# Fitting a nanobody to an ArsR/SmtB family transcription factor

A surface that mixes nonpolar and charged groups poses a double problem: a binder must cover the former without stripping water from the latter and leaving them unpaired. The site on this alphaproteobacterial ArsR/SmtB family transcription factor was such a surface, with a phenylalanine and prolines among arginines and other polar residues. All structures and binding effects described here were computed, and none was measured.

Target sequence: MLNEAEILTVLTALSQETRLRIVRTLVSAFPEGIPAGRLARSVGRSPPTLTFHLRVLEQAGLVQSRREAQSIIYTAMPERLTSLGTGLMEGCCGGRPEFCSPGEPERDIHTVASVRCGTEAGS

Starting nanobody: QVQLVESGGGLVQAGGSLTLSCVASGRISSDYIFGWFRQAPGKEREFVAAILLSGGDTNYADSVKGRFTISRDDAKNTVYLQMNSLKPEETAVYYCAAIDEDSEGTHWDDWEYWGQGTQVTVSS

This is the structural model for those sequences.
């Protein structure tokens, strides 16, 4: 679970056009990743500019790198993005978690599994 | 064209502090990234820190995190590098560099503009 400072770090890293493009590109190539040179061409940035943004993303835990022979391969860290989403939704949407559940928008949850939203239901 | 002039170098004792300045002149947009690099004698030039003018995002080489701070003064077209807790191995010529985010470089150190450098000497 990300704390507030970590959430702010991740949000700041994503709040830039080039960095958003990098993250989306690397997520689509997960888990294999993309060599730095191909990534630069894919997002339309020079290698120095790409490197600047990749460092910001690495510091936020959103990407990682590995060396393969003479190439540097960048991969996304999707668990970091999942943790961001979980952290933002902590607090259960005012006690109505069905409104915050992605992919299940239906209102027919009549057999309610009591979802704990950070407090015990008083009886 | 952009011209970069570094200043503030000098001799300092280990553990000391120094502030470098990089004054930029010419056409500068908010899409420029400014960086500091350094090169010790007989070694390759290495990255130190960078700042994106739009939004102020920064990053640092691992060896200087927590000790060096890059900042800017837009009114003076100046980028600063505050260096604290200096170590003798940080003796080098320090260079300011700039690149437009849209630049057509082909190499990781292929920045568009470079200053002439300023010497920093850290005595033990």
């Amino acid at each position: 679970m990300l704390n507030e400072a970590e959430i702010l770090t991740v949000l700041t890293a994503l709040s830039q056009e080039t960095r958003l493009r990098i993250v989306r590109t690397l997520v689509s190539a997960f888990p294999e990743g993309i060599p730095a040179g191909r990534l630069a061409r894919s997002v339309g940035r020079s290698p120095p500019t790409l490197t600047f943004h990749l460092r910001v993303l690495e510091q936020a835990g959103l990407v990682q790198s590995r060396r393969e022979a003479q190439s540097i391969i960048y991969t996304a860290m999707p668990e970091r993005l999942t943790s961001l989403g979980t952290g933002l939704m902590e607090g259960c949407c005012g006690g109505r978690p069905e409104f915050c559940s992605p992919g299940e928008p239906e209102r027919d949850i009549h057999t309610v599994a009591s979802v704990r939203c950070g407090t015990e239901a008083g009886s | 064209q952009v011209q970069l002039v570094e200043s503030g170098g000098g001799l300092v004792q280990a553990g000391g502090s120094l502030t470098l300045s990089c004054v930029a002149s010419g056409r500068i947009s908010s899409d420029y990234i400014f960086g500091w690099f350094r090169q010790a004698p007989g070694k390759e030039r290495e990255f130190v820190a960078a700042i994106l003018l739009s939004g102020g995002d920064t990053n640092y080489a691992d060896s200087v995190k927590g000790r060096f701070t890059i900042s800017r003064d837009d009114a003076k077209n100046t980028v600063y590098l505050q260096m604290n807790s200096l170590k003798p191995e940080e003796t080098a010529v320090y260079y300011c560099a700039a690149i437009d985010e849209d630049s057509e470089g082909t190499h990781w150190d292929d920045w568009e503009y470079w200053g002439q450098g300023t010497q920093v000497t850290v005595s033990s």

Residues are numbered sequentially along each chain, without an antibody numbering scheme. A script chose the substitutions, all in the nanobody, and each trial was compared with the working design, the best found up to then.

## Trial 1

Changing alanine 50 to tyrosine, asparagine 59 to glycine and glycine 105 to proline gave a variant predicted to bind far worse. In CDR2, Ala50 and Asn59 had rested against the target's Phe52, with Asn59 also hydrogen-bonding to its backbone and touching the target's Arg55. Gly105, in CDR3, had only grazed the target. The variant could not be placed reliably, and no single substitution could be blamed.

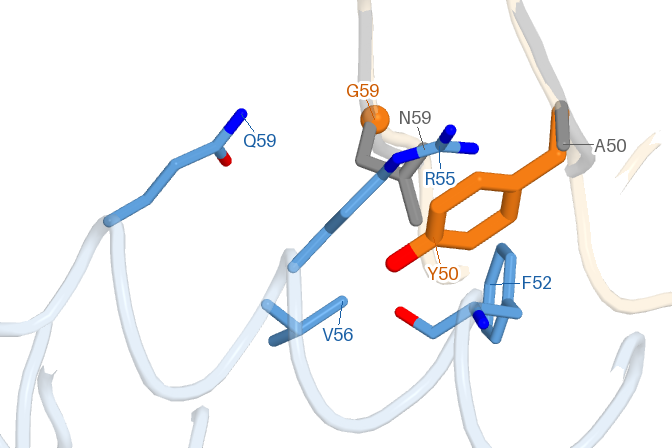
Ala50 to tyrosine and Asn59 to glycine, overlaid on the earlier pose near the target's Phe52 and Arg55, with old side chains gray, new ones orange and target residues blue. The close-ups each come from a single predicted structure, whose polar contacts are dashed; the text follows the consensus of the predictions, so the two can differ.

## Trial 2

Glutamate 101 to tyrosine scored far below the working design. This CDR3 glutamate had formed a salt bridge with the target's Arg45 and hydrogen bonds with its Thr18 and His53. No dependable binding arrangement emerged with tyrosine, probably because a bulky neutral ring could not replace a carboxylate among these polar partners.

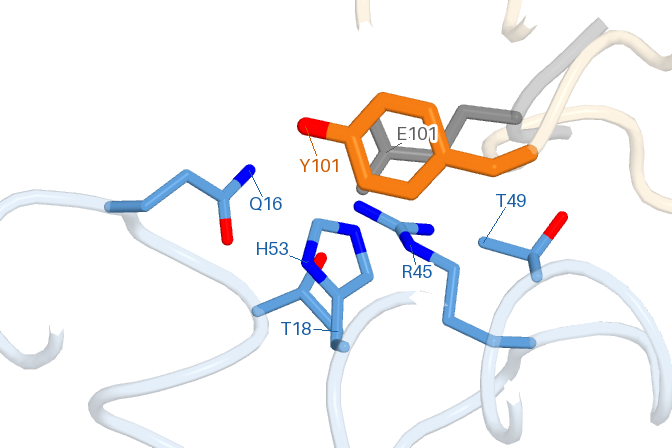
Glu101 to tyrosine, overlaid on the earlier pose near the target's Thr18, Arg45 and His53.

## Trial 3

Glutamate 104 to histidine left predicted binding about the same and was not kept. Both side chains merely brushed the target's Ser46, suggesting that this CDR3 position contributed little, although the neighbouring Ser103 gained a hydrogen bond to that serine.

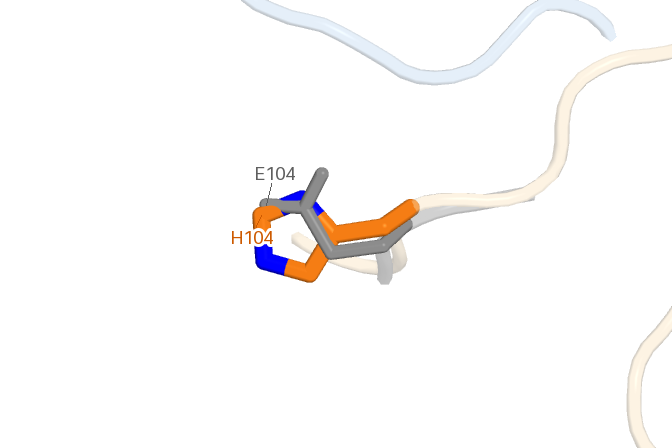
Glu104 to histidine, with no target residue close enough to draw.

## Trial 4

With isoleucine 33 changed to phenylalanine, the nanobody was predicted to bind far worse. Ile33, in CDR1, had nestled against the target's Thr49 and Phe52, whereas the variant's placement was uncertain. Both residues are hydrophobic, so the larger, rigid ring probably failed on shape.

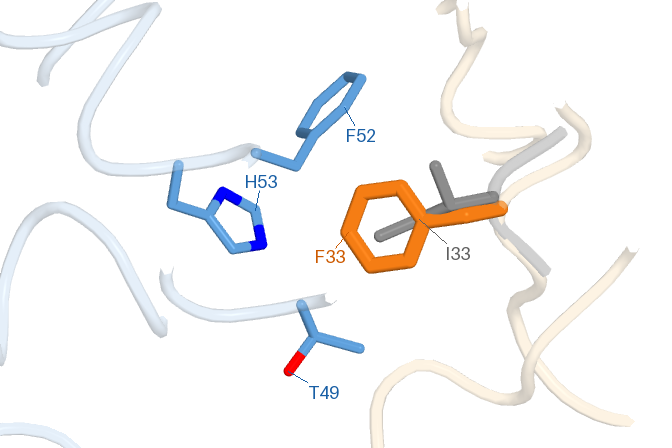
Ile33 to phenylalanine beside the target's Thr49, Phe52 and His53.

## Trial 5

Phenylalanine 34 to valine, asparagine 59 to alanine and histidine 107 to serine together scored far above the working design and were carried forward. Ala59 gave up the asparagine's hydrogen bond but still lay against the target's Phe52 and Arg55, where a methyl group may have been cheaper to bury than an amide. Position 34, in CDR1, had no lasting target contact with either residue, and position 107, in CDR3, stayed at the fringe. The nanobody's Trp108 gained contact with the target's Pro47. Credit could not be divided among the substitutions.

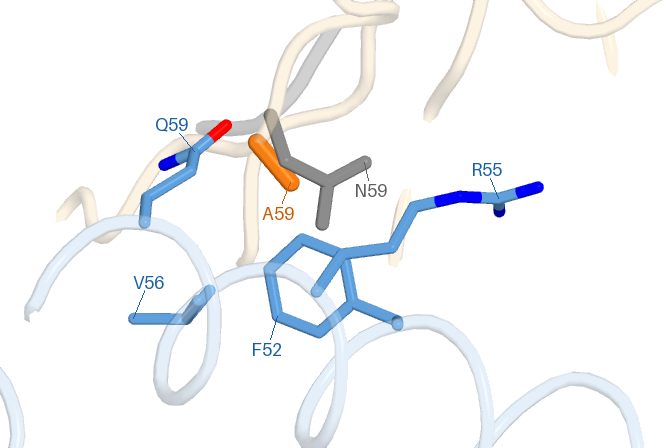
Asn59 to alanine near the target's Phe52, Arg55, Val56 and Gln59.

## Trial 6

Leucine 52 to proline, isoleucine 99 to glycine and serine 103 to glutamate yielded a far worse binding prediction. Leu52, in CDR2, had covered the target's Phe52, while in CDR3 Ile99 had met the target's Pro48 and Ser103 had hydrogen-bonded to its Ser46. No trustworthy complex was obtained. Proline restricts a backbone and glycine loosens it, so loop shape may have suffered along with contacts.

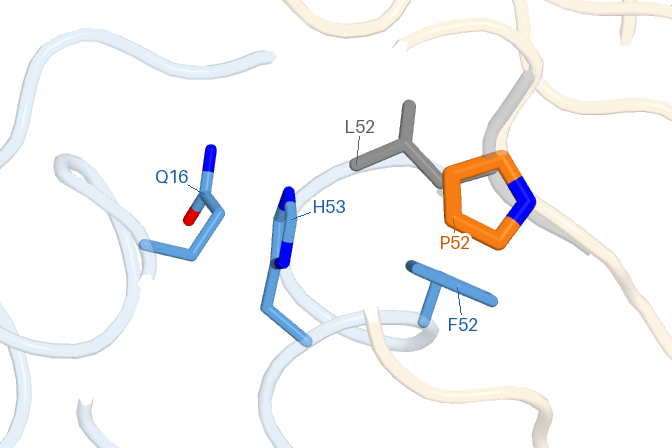
Leu52 to proline, overlaid on the earlier pose near the target's Gln16, Phe52 and His53.

## Trial 7

A variant changing alanine 50 to glycine, threonine 58 to asparagine and alanine 59 to histidine, all in CDR2, scored far below the working design. Gly50 scarcely reached the target's Phe52, and Asn58 lacked the backbone hydrogen bond that Thr58 had made to the target's Gln59. His59 kept the alanine's partners, but the framework's Phe47 lost touch with the target's Arg55. Any of these losses could have mattered.

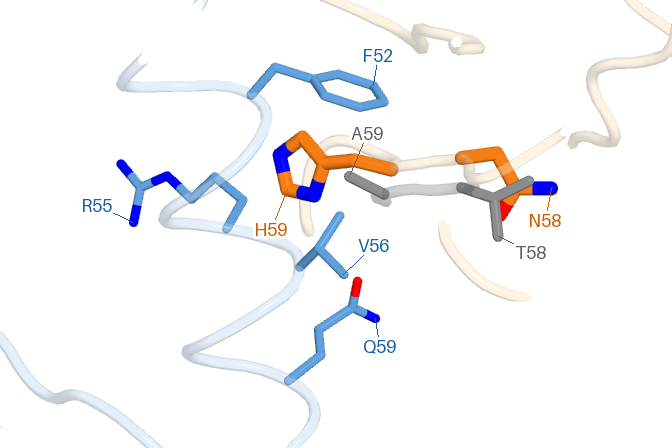
Ala59 to histidine and Thr58 to asparagine near the target's Phe52, Arg55 and Gln59.

## Trial 8

Isoleucine 99 to glycine, this time alone, was predicted to bind far worse. The side chain that had leaned on the target's Pro48 was gone, and the complex could not be modelled with confidence. Lost nonpolar contact or a floppier CDR3 could explain this. The substitution was enough to account for trial 6, leaving its companions there unjudged.

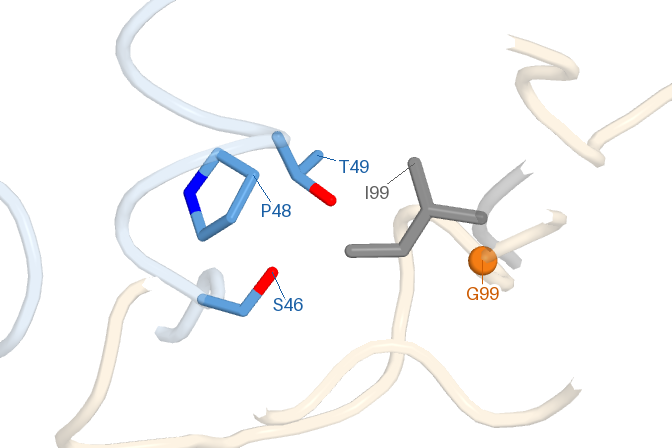
Ile99 to glycine beside the target's Ser46, Pro48 and Thr49.

## Trial 9

Returning serine 107 to histidine scored above the working design and was kept. Either residue only skimmed the target's Pro47 and Pro48. The nanobody's Ser103 gained a backbone hydrogen bond to the target's Ser46, while its Trp108 and Trp111 lost contact with the prolines, so the contacts offered no clear explanation. The reversal suggested that the gain in trial 5 came from Val34, Ala59 or both.

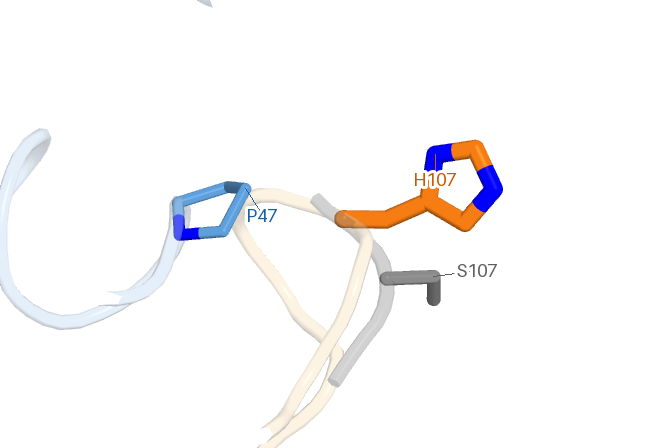
Ser107 to histidine near the target's Pro47.

## Trial 10

Glycine 105 to aspartate was predicted to bind better and entered the working design. Asp105 itself hardly touched the target, but adjacent Thr106 settled against the target's Arg41 and Gly44. The nanobody's Glu101 exchanged packing with the target's Arg45 for a backbone hydrogen bond, and Ser103 lost its bonds to the target's Ser46. Aspartate may have acted indirectly, by reshaping CDR3 or adding negative charge near the arginines.

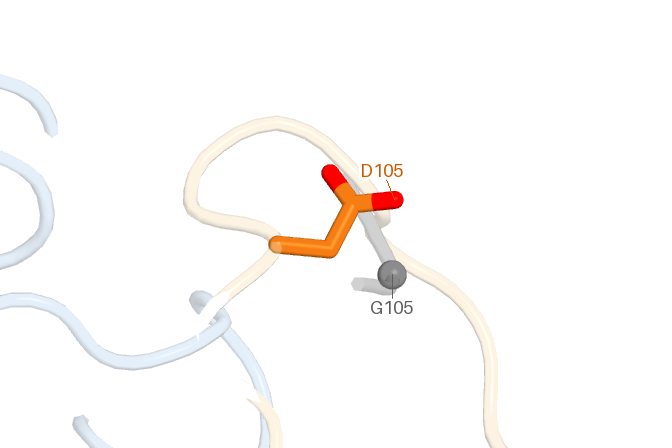
Gly105 to aspartate, with the old binder overlaid on the new pose and no target residue close enough to draw.

## Trial 11

Isoleucine 33 to threonine, threonine 58 to leucine and tryptophan 111 to phenylalanine together scored far below the working design. Thr33 still reached the target's Phe52 but no longer its Thr49, and Leu58 lacked the backbone hydrogen bond to the target's Gln59. Phe111, in CDR3, met the target's Pro48 as the tryptophan had, while Thr106 lost its recent contacts. The damage could not be traced to one substitution.

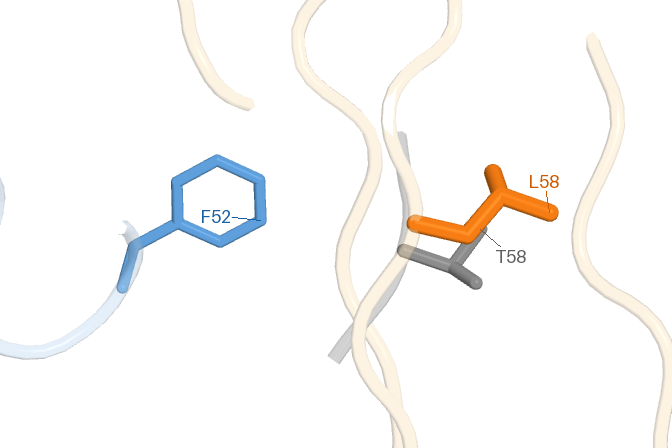
Thr58 to leucine near the target's Phe52.

## Trial 12

Predicted binding was far worse with alanine 50 changed to glutamate. Glu50 still touched the target's Phe52 and even formed a salt bridge with its Arg55, but the nanobody's Leu52 and Glu101 lost contact with the target's Gln16. Burying a larger, charged group beside an aromatic ring probably cost more than the ion pair returned.

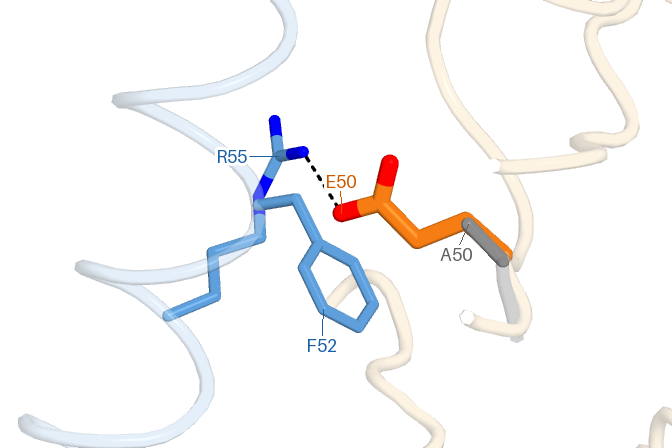
Ala50 to glutamate beside the target's Phe52 and Arg55.

## Trial 13

Glutamate 101 to aspartate scored below the working design. Aspartate retained a hydrogen bond to the target's His53 and the backbone bond to its Arg45. It lost the salt bridge, however, along with the glutamate's hydrogen bonds to the target's Gln16 and Thr18. With the charge unchanged, the likely problem was reach, since aspartate is one methylene shorter.

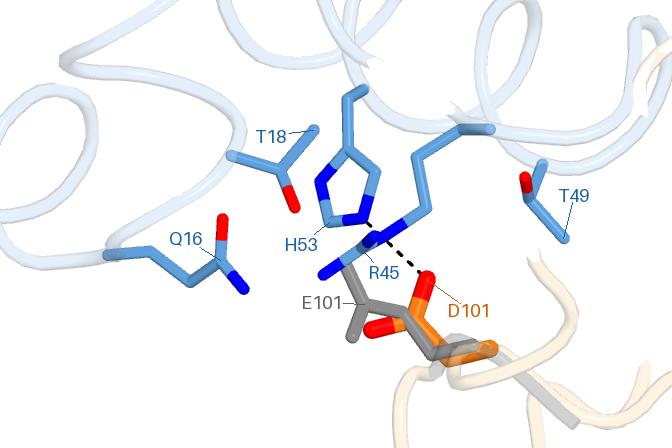
Glu101 to aspartate among the target's Gln16, Thr18, Arg45 and His53.

## Trial 14

The combination of alanine 50 to glycine, isoleucine 99 to phenylalanine and glutamate 101 to serine was predicted to bind far worse. Gly50 again fell short of the target's Phe52, while Phe99 touched the target's Pro48 and Thr49. Ser101 made only a backbone hydrogen bond to that threonine. Losing the glutamate's network was a plausible cause, though not an isolated one.

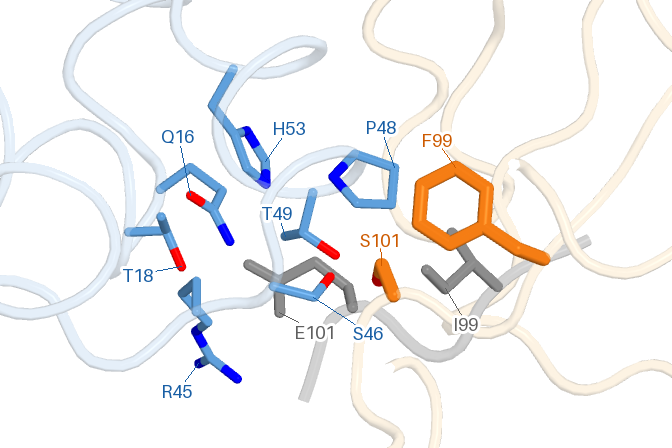
Glu101 to serine and Ile99 to phenylalanine near the target's Arg45, Pro48, Thr49 and His53.

## Trial 15

Leucine 52 to arginine scored about level with the working design and was not adopted. Arginine preserved the contacts with the target's Gln16 and Phe52, presumably through its long stem, but brought positive charge near the target's Arg19. The nanobody's Glu104 gained a salt bridge with the target's Arg45, while Glu101 lost its bonds to the target's Gln16 and Thr18. These gains and losses may have cancelled.

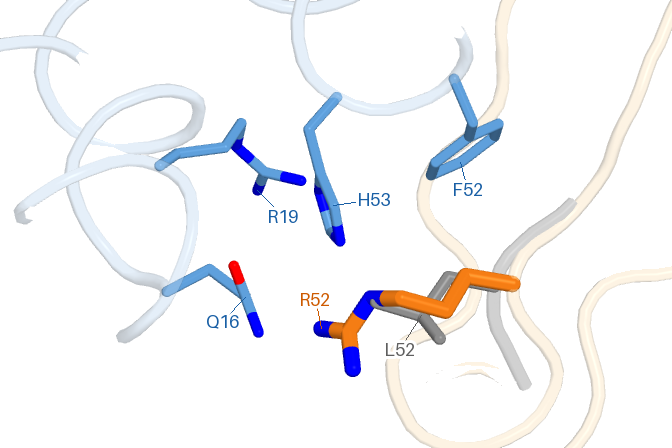
Leu52 to arginine near the target's Gln16, Arg19 and Phe52.

## What the predictions favored

The best design came from trial 10 and differed from the start by Val34, Ala59 and Asp105. It was predicted to bind far better than the starting nanobody, with a confidently modelled interface.

Final nanobody: QVQLVESGGGLVQAGGSLTLSCVASGRISSDYIVGWFRQAPGKEREFVAAILLSGGDTAYADSVKGRFTISRDDAKNTVYLQMNSLKPEETAVYYCAAIDEDSEDTHWDDWEYWGQGTQVTVSS

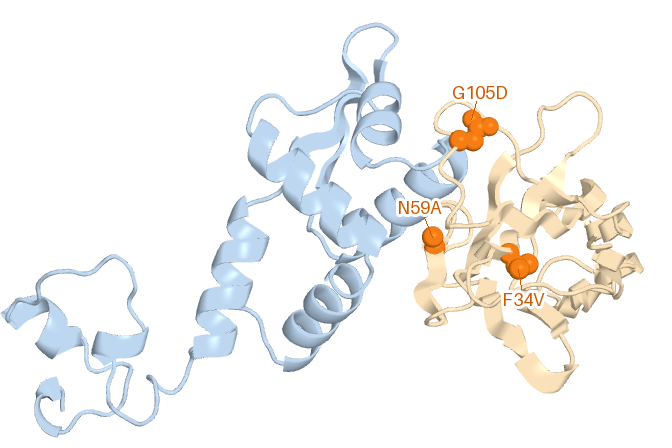
The final complex, with the target pale blue, the nanobody pale orange and side chains that differ from the start as orange spheres.

Around the target's Phe52, the predictions favored closely fitting nonpolar side chains: isoleucine at nanobody position 33, alanine at 50 and, less certainly, alanine at 59. Position 52 accepted leucine or arginine. The target's Pro48 was best served by Ile99, with Trp111 alongside.

The polar part of the site called for glutamate at 101, with both the charge and the length to span the target's Gln16, Thr18, Arg45 and His53. The nanobody's Asp57 and Asp102 paired with the target's Arg19 and Arg45, and Thr58 and Tyr60 made backbone bonds to its Gln59, though none was tested alone. At the rim, Asp105 and His107 were preferred despite little direct contact.

The predictions argued against an aromatic ring at 33, an acid at 50, glycine at 99, and a shorter or aromatic side chain at 101.